# Substitutions in a nanobody designed against an HxlR family regulator

The target is a bacterial DNA-binding transcriptional regulator of the HxlR family.

Target sequence: MLDQIGSKWAVLVMGELGRHGARRFTELRQHLGGISEKMLTQTLRTLERDGLILRTVYPEAPIRVEYELTPLGQTLRGPLKALTEWSTQHIEEVVDARQKYDERTRK

Starting nanobody, numbered sequentially along the chain: QVQLVESGGGLVQPGGRLRLSCAASGFTFKPYGVQWYRQSPGTERELVAAITPNNGNIDYGDSVKGRFTISRDNAKTTVYLEMNSLKPEDTATYYCSAHDTTRSYWGRGTQVTVSS

Co-folded model of the target and the binder:
Amino acid sequence: MLDQIGSKWAVLVMGELGRHGARRFTELRQHLGGISEKMLTQTLRTLERDGLILRTVYPEAPIRVEYELTPLGQTLRGPLKALTEWSTQHIEEVVDARQKYDERTRK
Amino acid sequence: QVQLVESGGGLVQPGGRLRLSCAASGFTFKPYGVQWYRQSPGTERELVAAITPNNGNIDYGDSVKGRFTISRDNAKTTVYLEMNSLKPEDTATYYCSAHDTTRSYWGRGTQVTVSS
Repeated sequence: MLDQIGSKWAVLVMGELGRHGARRFTELRQHLGGISEKMLTQTLRTLERDGLILRTVYPEAPIRVEYELTPLGQTLRGPLKALTEWSTQHIEEVVDARQKYDERTRK
Repeated sequence: QVQLVESGGGLVQPGGRLRLSCAASGFTFKPYGVQWYRQSPGTERELVAAITPNNGNIDYGDSVKGRFTISRDNAKTTVYLEMNSLKPEDTATYYCSAHDTTRSYWGRGTQVTVSS
């Protein structure tokens, strides 16, 4: 569970869907700069399998597919936002601790 | 026939109040999460507020937190958005959306205009 929803791309996908609602694959890829098509596909499959997003297929020409948070997925928006805010606030302390560890353990 | 019908939009002065309603019909409402989104011309649609079917887990967009309140009345199959301390930047079309793990419904929207 945590290794799936705690991954960088899972957090970013859920964040995008939470802020904007339903999105197409191409829209998600555009806003999640640096993600490969393969990685986005795998991320979306994992989130759908866990019931965190809904994939809707509209029978149009061409076929339109959209993704959006389920009610369960929406419950994660608060916790994930808090975690990313903590990370932003404390990144310098984490980097400092890491550097001290690395210096201590190299020698 | 499944419908989500937003109402309560209109013209209001800065600092004013409005209450939006999203009335649902044609489906079993209770298990659905409901969200309010808004969009102005030339901008991306953004989350305003969300409420889950169970225990009222509630989330707000950053720009409206502390000013807007979402609530739901399952007996009336209706979700409300109380908007206080309205600002010109709150001017937008407000949309109601409801979905569970398999189905998604969207309303047509209601216009809110905040101007002196």

All structures and binding changes described here are computational predictions, not measurements.

## Trial 1. Y32F and N57Y

Y32F in CDR1 and N57Y in CDR2 are together predicted to improve binding over the starting design. Binder N57 rests against target T75, whereas the larger tyrosine spreads across Q74, T75, R77 and G78 and hydrogen-bonds to the G78 backbone. Position 32 makes no lasting contact in either form, so broader coverage of this helical patch is the likelier explanation. The variant becomes the reference.

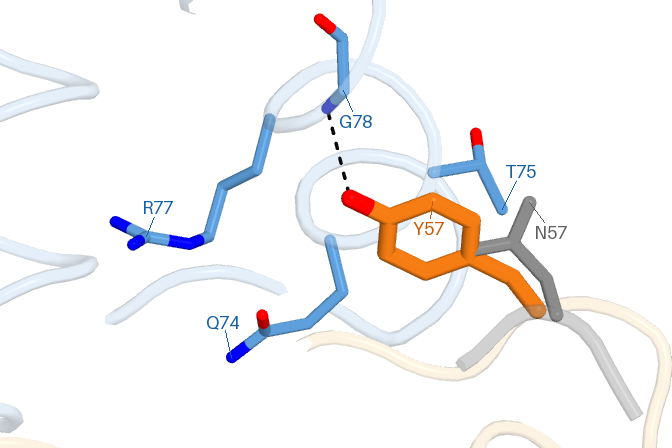
N57Y beside target Q74, T75, R77 and G78, with the old side chain in gray, the new one in orange and target residues in blue. In every panel, a dashed line is a polar contact in that particular model; the text follows the consensus of the predictions, so the two can differ.

## Trial 2. G56D and T102Y

G56D in CDR2 with T102Y in CDR3 leaves predicted binding essentially unchanged. The aspartate only grazes target T75, and the tyrosine, like the threonine before it, only brushes target L54. Both sit at the margin of the interface, and neither is kept.

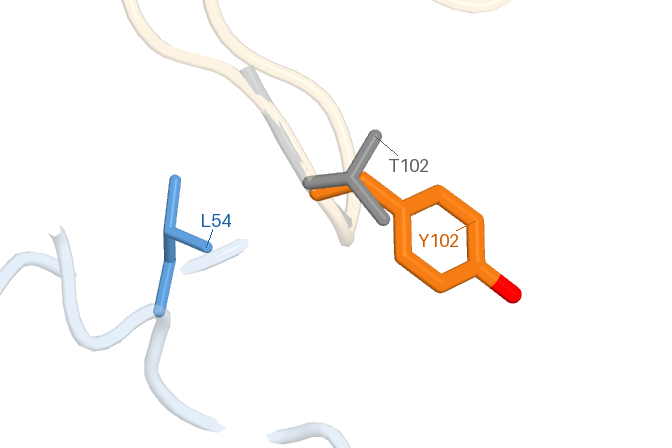
T102Y near target L54.

## Trial 3. H99I and S104K

The CDR3 substitutions H99I and S104K are predicted to improve binding. Binder H99 lies against target L69 and T70 and hydrogen-bonds to the L69 backbone; isoleucine instead meets L54 and E68, bringing a nonpolar side chain to the leucine. At binder position 104, a hydrogen bond to target E68 becomes a salt bridge. Either change could account for the gain, and both enter the reference.

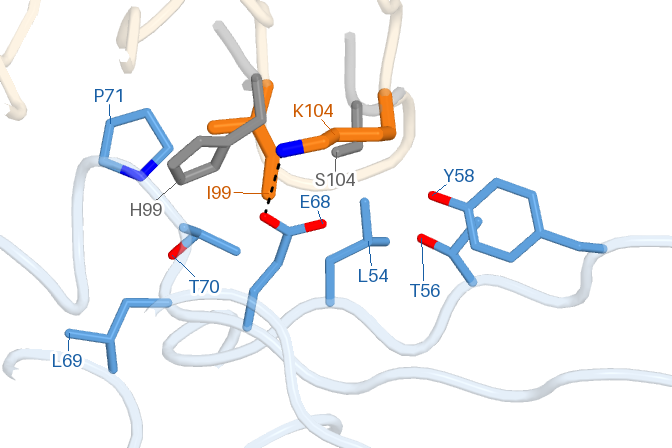
H99I and S104K with target L54, T56, Y58, E68, L69, T70 and P71.

## Trial 4. D100N and T102Y

Predicted binding stays about level with D100N and T102Y. Binder residue 100 skims target L54, T70 and P71 whether charged or neutral, and residue 102 remains at the edge of L54. The CDR3 aspartate has no salt bridge to lose, which may explain the tolerance. The reference is retained.

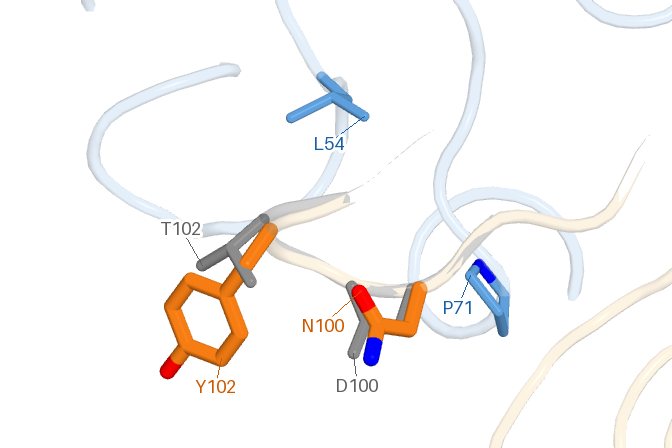
D100N and T102Y near target L54 and P71.

## Trial 5. A50W, Y57L and D59N

The CDR2 combination A50W, Y57L and D59N is predicted to impair binding. The tryptophan gains a firmer contact with target Q74, but the leucine reaches only T75, where the tyrosine covered Q74, R77 and G78. Neutralizing binder D59 also removes its salt bridges to target R77 and K81. These losses plausibly outweigh the added contact, and the variant is discarded.

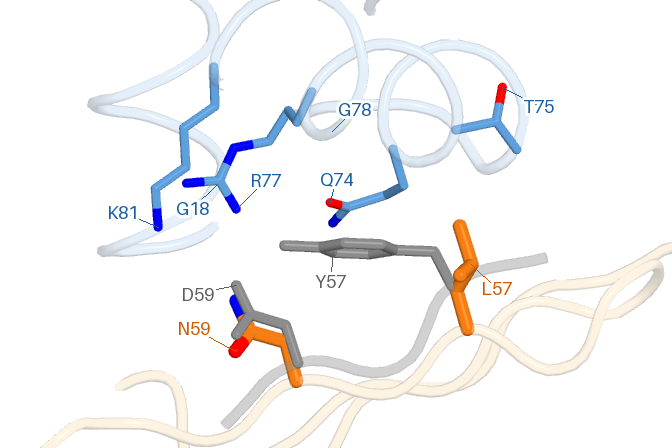
Y57L and D59N with target G18, Q74, T75, R77, G78 and K81.

## Trial 6. P31L, F32Y and D59A

P31L, F32Y and D59A are predicted to impair binding severely. The variant cannot be placed reliably on the target, so its contacts are unknown. In the reference, CDR1 residues 31 and 32 only graze target P71, while D59 pairs with target R77 and K81. Removing that charge is a plausible cause, although losing the proline could also reshape CDR1. The reference stands.

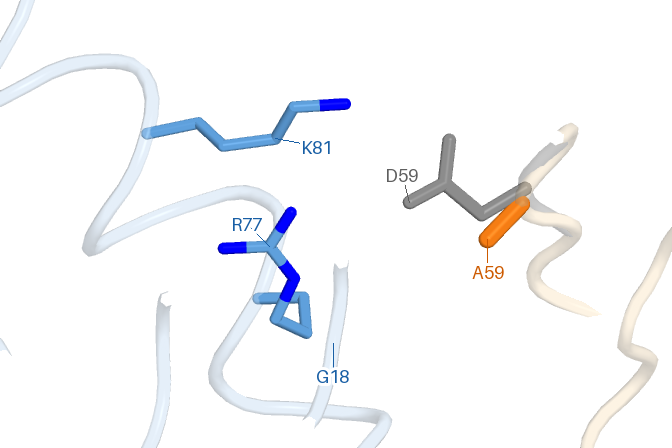
D59A with target G18, R77 and K81, the variant being laid onto the earlier design's pose.

## Trial 7. Y57L, T102K and K104H

Together, Y57L, T102K and K104H are predicted to impair binding strongly. Leucine again exchanges the tyrosine's broad contact for target T75 alone. Histidine still touches target E68 but, being shorter than lysine and mostly uncharged, forms no salt bridge. Binder residue 102 stays peripheral, so the other substitutions are the likelier causes. None is kept.

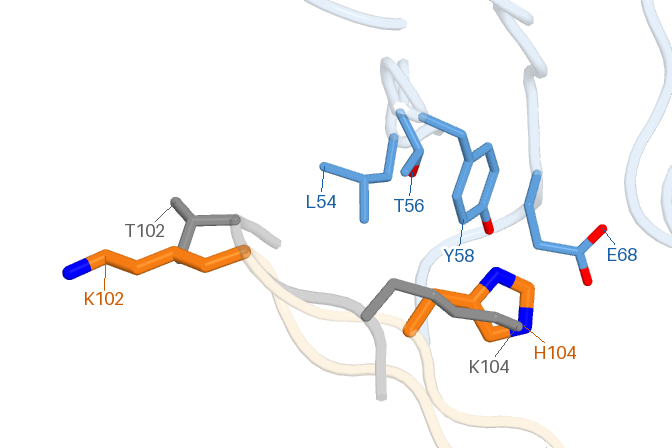
K104H and T102K with target L54, T56, Y58 and E68.

## Trial 8. Y57F and T101V

Y57F with T101V has little effect on predicted binding. Phenylalanine keeps the contacts with target Q74 and R77, losing G78, and the CDR3 valine settles against target G51. This suggests that the ring at binder position 57 matters more than its hydroxyl. The reference is unchanged.

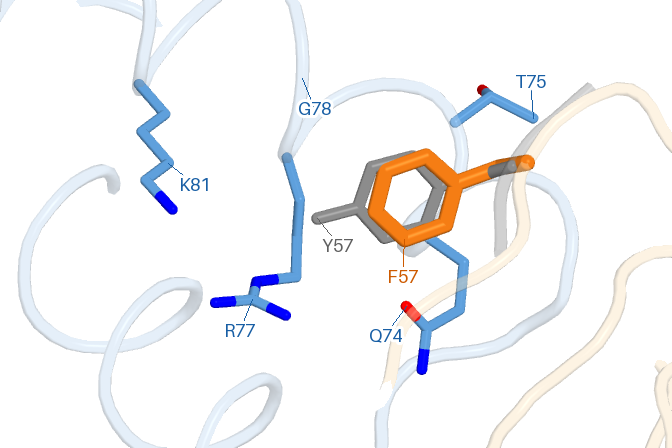
Y57F with target Q74, T75, R77, G78 and K81.

## Trial 9. F32Y, Y57N and I99Y

Combining F32Y, Y57N and I99Y is predicted to impair binding sharply, and no dependable binding orientation emerges. The first two restore starting residues, removing the ring that lay against target Q74, R77 and G78. The third puts a bulky aromatic group where isoleucine fitted against target L54 and E68. Crowding there may compound the loss at binder position 57. The variant is dropped.

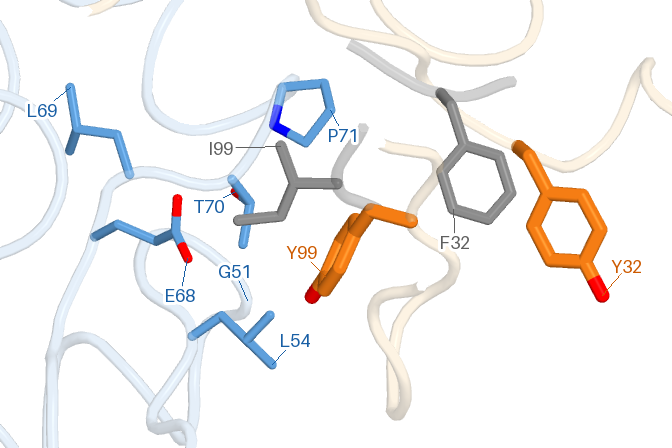
I99Y and F32Y with target G51, L54, E68, L69, T70 and P71.

## Trial 10. T101I and R103E

T101I and R103E in CDR3 are predicted to impair binding greatly, leaving the complex too uncertain to interpret. Both original residues touch the target only lightly, around L54, so lost contacts do not explain the result. The charge reversal may be unfavorable near acidic target E68, or isoleucine may be too large for its site. Neither is adopted.

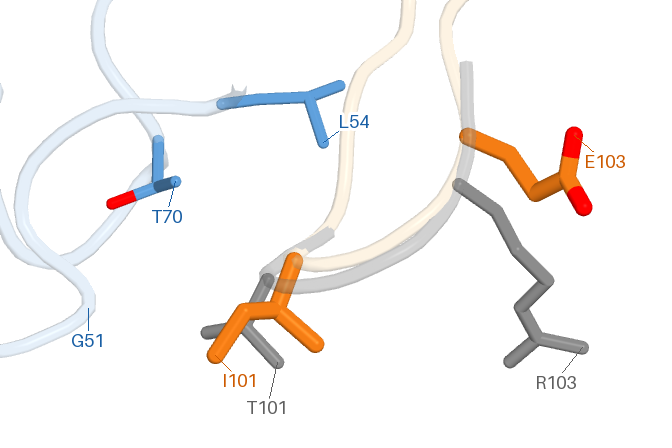
T101I and R103E with target G51, L54 and T70.

## Trial 11. T52G, G56D and T102Y

The combination of T52G, G56D and T102Y is predicted to improve binding. Glycine gives up the contact of binder T52 with target Q74, while D56 and Y102 only brush target T75 and L54, respectively. Binder Y57 gains target P71 and leaves R77 and G78. Because G56D and T102Y were neutral in trial 2, T52G may be what lets CDR2 settle differently, but it is not tested alone. All three join the reference.

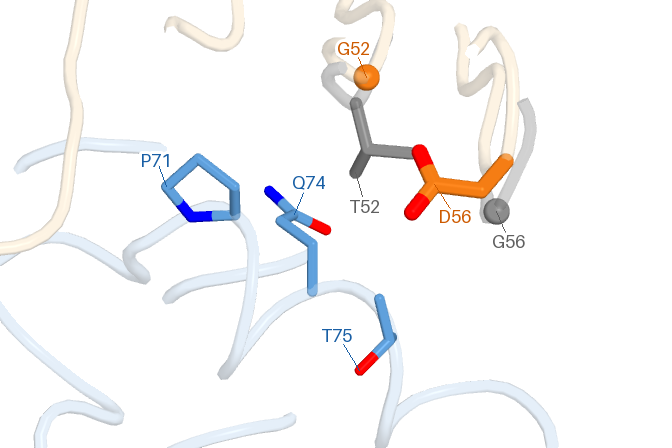
T52G and G56D with target P71, Q74 and T75.

## Trial 12. Y57Q and D100H

Y57Q paired with D100H is predicted to impair binding markedly. Glutamine touches target Q74 and T75 but loses P71, whose ring offers a good nonpolar partner for tyrosine. Histidine makes the same faint contacts as the aspartate it replaces, pointing to binder position 57 as the more probable cause. The reference is retained.

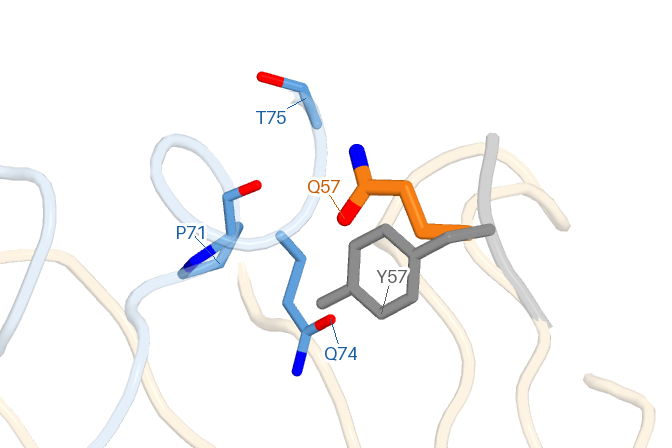
Y57Q with target P71, Q74 and T75.

## Trial 13. P31I and D100N

No appreciable change in binding is predicted for P31I with D100N. Binder residue 31 loses a marginal contact with target P71, and residue 100 again tolerates the loss of its charge. The CDR1 proline thus appears dispensable here, which adds weight to D59A as the cause in trial 6. Neither substitution is carried forward.

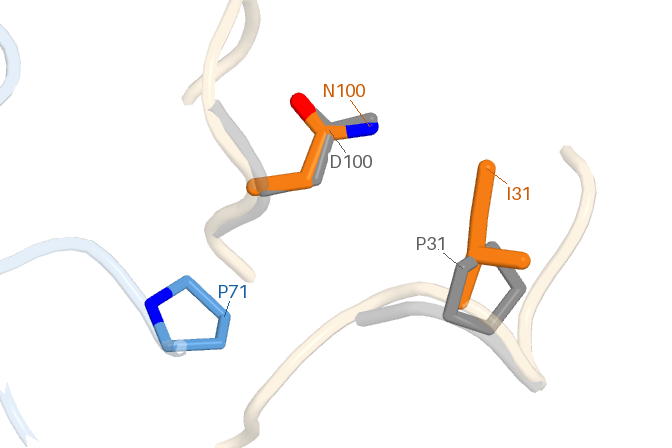
D100N and P31I near target P71.

## Trial 14. K30S and Y102T

With K30S and Y102T, predicted binding is much the same. CDR1 position 30 has no persistent target contact, and threonine at binder position 102 grazes target L54 just as tyrosine does. Y102 therefore seems to contribute little to the gain in trial 11. The reference stays as it is.

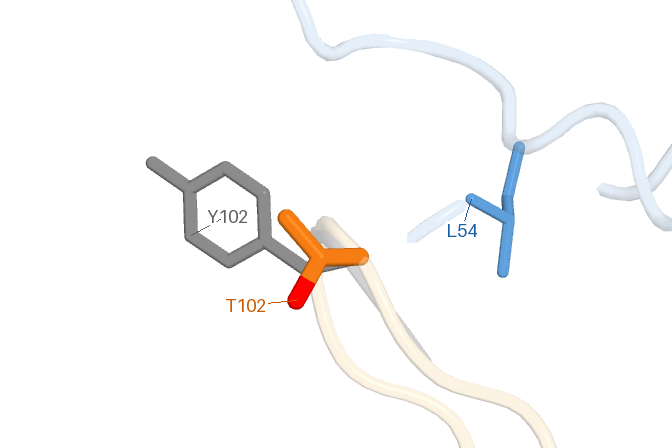
Y102T near target L54.

## Trial 15. Y102E and K104Q

Y102E and K104Q are predicted to impair binding substantially. Glutamine remains against target E68 but cannot form lysine's salt bridge, and the glutamate, though peripheral, adds negative charge to the same loop. Framework contacts shift as well, with binder Y37 losing its hydrogen bond to the target A22 backbone. Poorer charge complementarity is a reasonable inference, and the variant is set aside.

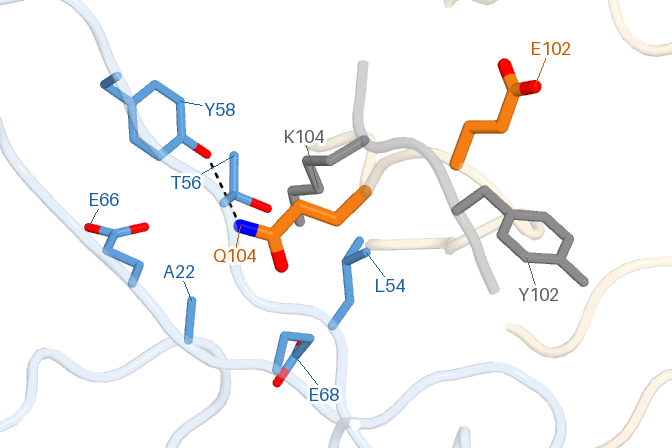
K104Q and Y102E with target A22, L54, T56, Y58, E66 and E68.

## Trial 16. P53E and Y57N

P53E with Y57N is predicted to impair binding by a wide margin. Glutamate keeps the contact with target P71 but presents a charged side chain to a nonpolar ring. Asparagine retreats from target P71 and Q74 to T75. A regained salt bridge between binder D59 and target K81 evidently does not compensate, and the reference is kept.

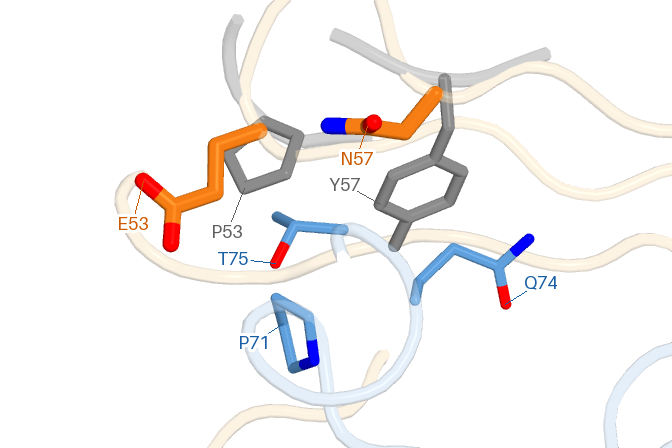
Y57N and P53E with target P71, Q74 and T75.

## Trial 17. G33D, D59E and I99V

G33D, D59E and I99V are jointly predicted to impair binding heavily, and the variant has no trustworthy placement. Aspartate adds bulk and charge to CDR1 near target P71, glutamate lengthens the side chain paired with target R77, and valine shortens the one against target L54 and E68. Their effects cannot be separated, and none is retained.

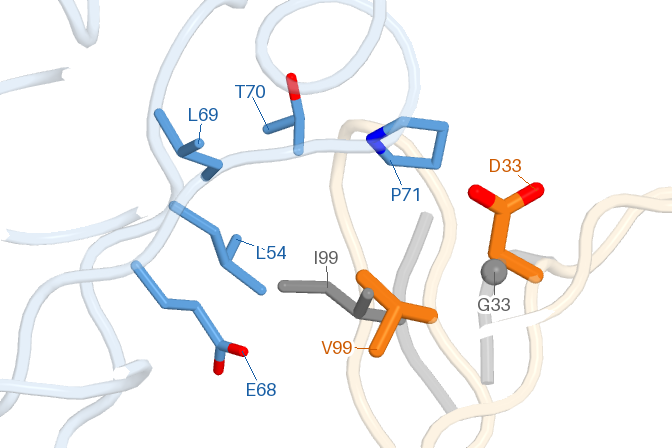
I99V and G33D with target L54, E68, L69, T70 and P71.

## Final design and target preferences

The best design is the reference from trial 11, carrying Y32F, T52G, G56D, N57Y, H99I, T102Y and S104K. It is predicted to bind far better than the starting design, and its interface is modelled with confidence.

Final sequence: QVQLVESGGGLVQPGGRLRLSCAASGFTFKPFGVQWYRQSPGTERELVAAIGPNNDYIDYGDSVKGRFTISRDNAKTTVYLEMNSLKPEDTATYYCSAIDTYRKYWGRGTQVTVSS

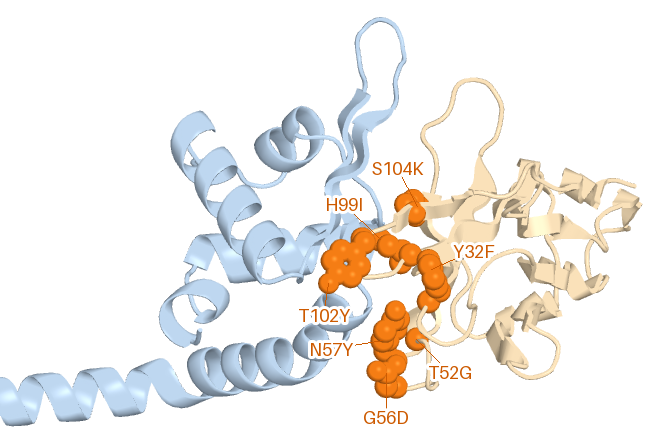
The final complex, with the target in pale blue, the binder in pale orange and side chains that differ from the start as orange spheres.

The predictions favor an aromatic ring at binder position 57 against target P71 and Q74, supported by binder P53 and possibly by glycine at 52. They also favor isoleucine at 99 against target L54, lysine at 104 opposite target E68, and aspartate at 59 opposite target R77. These preferences are inferred from combined substitutions.

The framework, where no interface residue apart from those near the loops is varied, completes the modelled interface. Binder Y37 and L47 meet the target's H20 to A22 segment, binder E44 and R45 form salt bridges with target R23 and E66, respectively, and binder W106 lies against target Y58.

Binder positions 30, 31, 100 and 102 tolerate some variation without a predicted gain. The predictions argue against nonaromatic residues at 57, loss of charge at 59 or 104 and, more tentatively, resizing residue 99 or adding acidic side chains to CDR3 or beside target P71.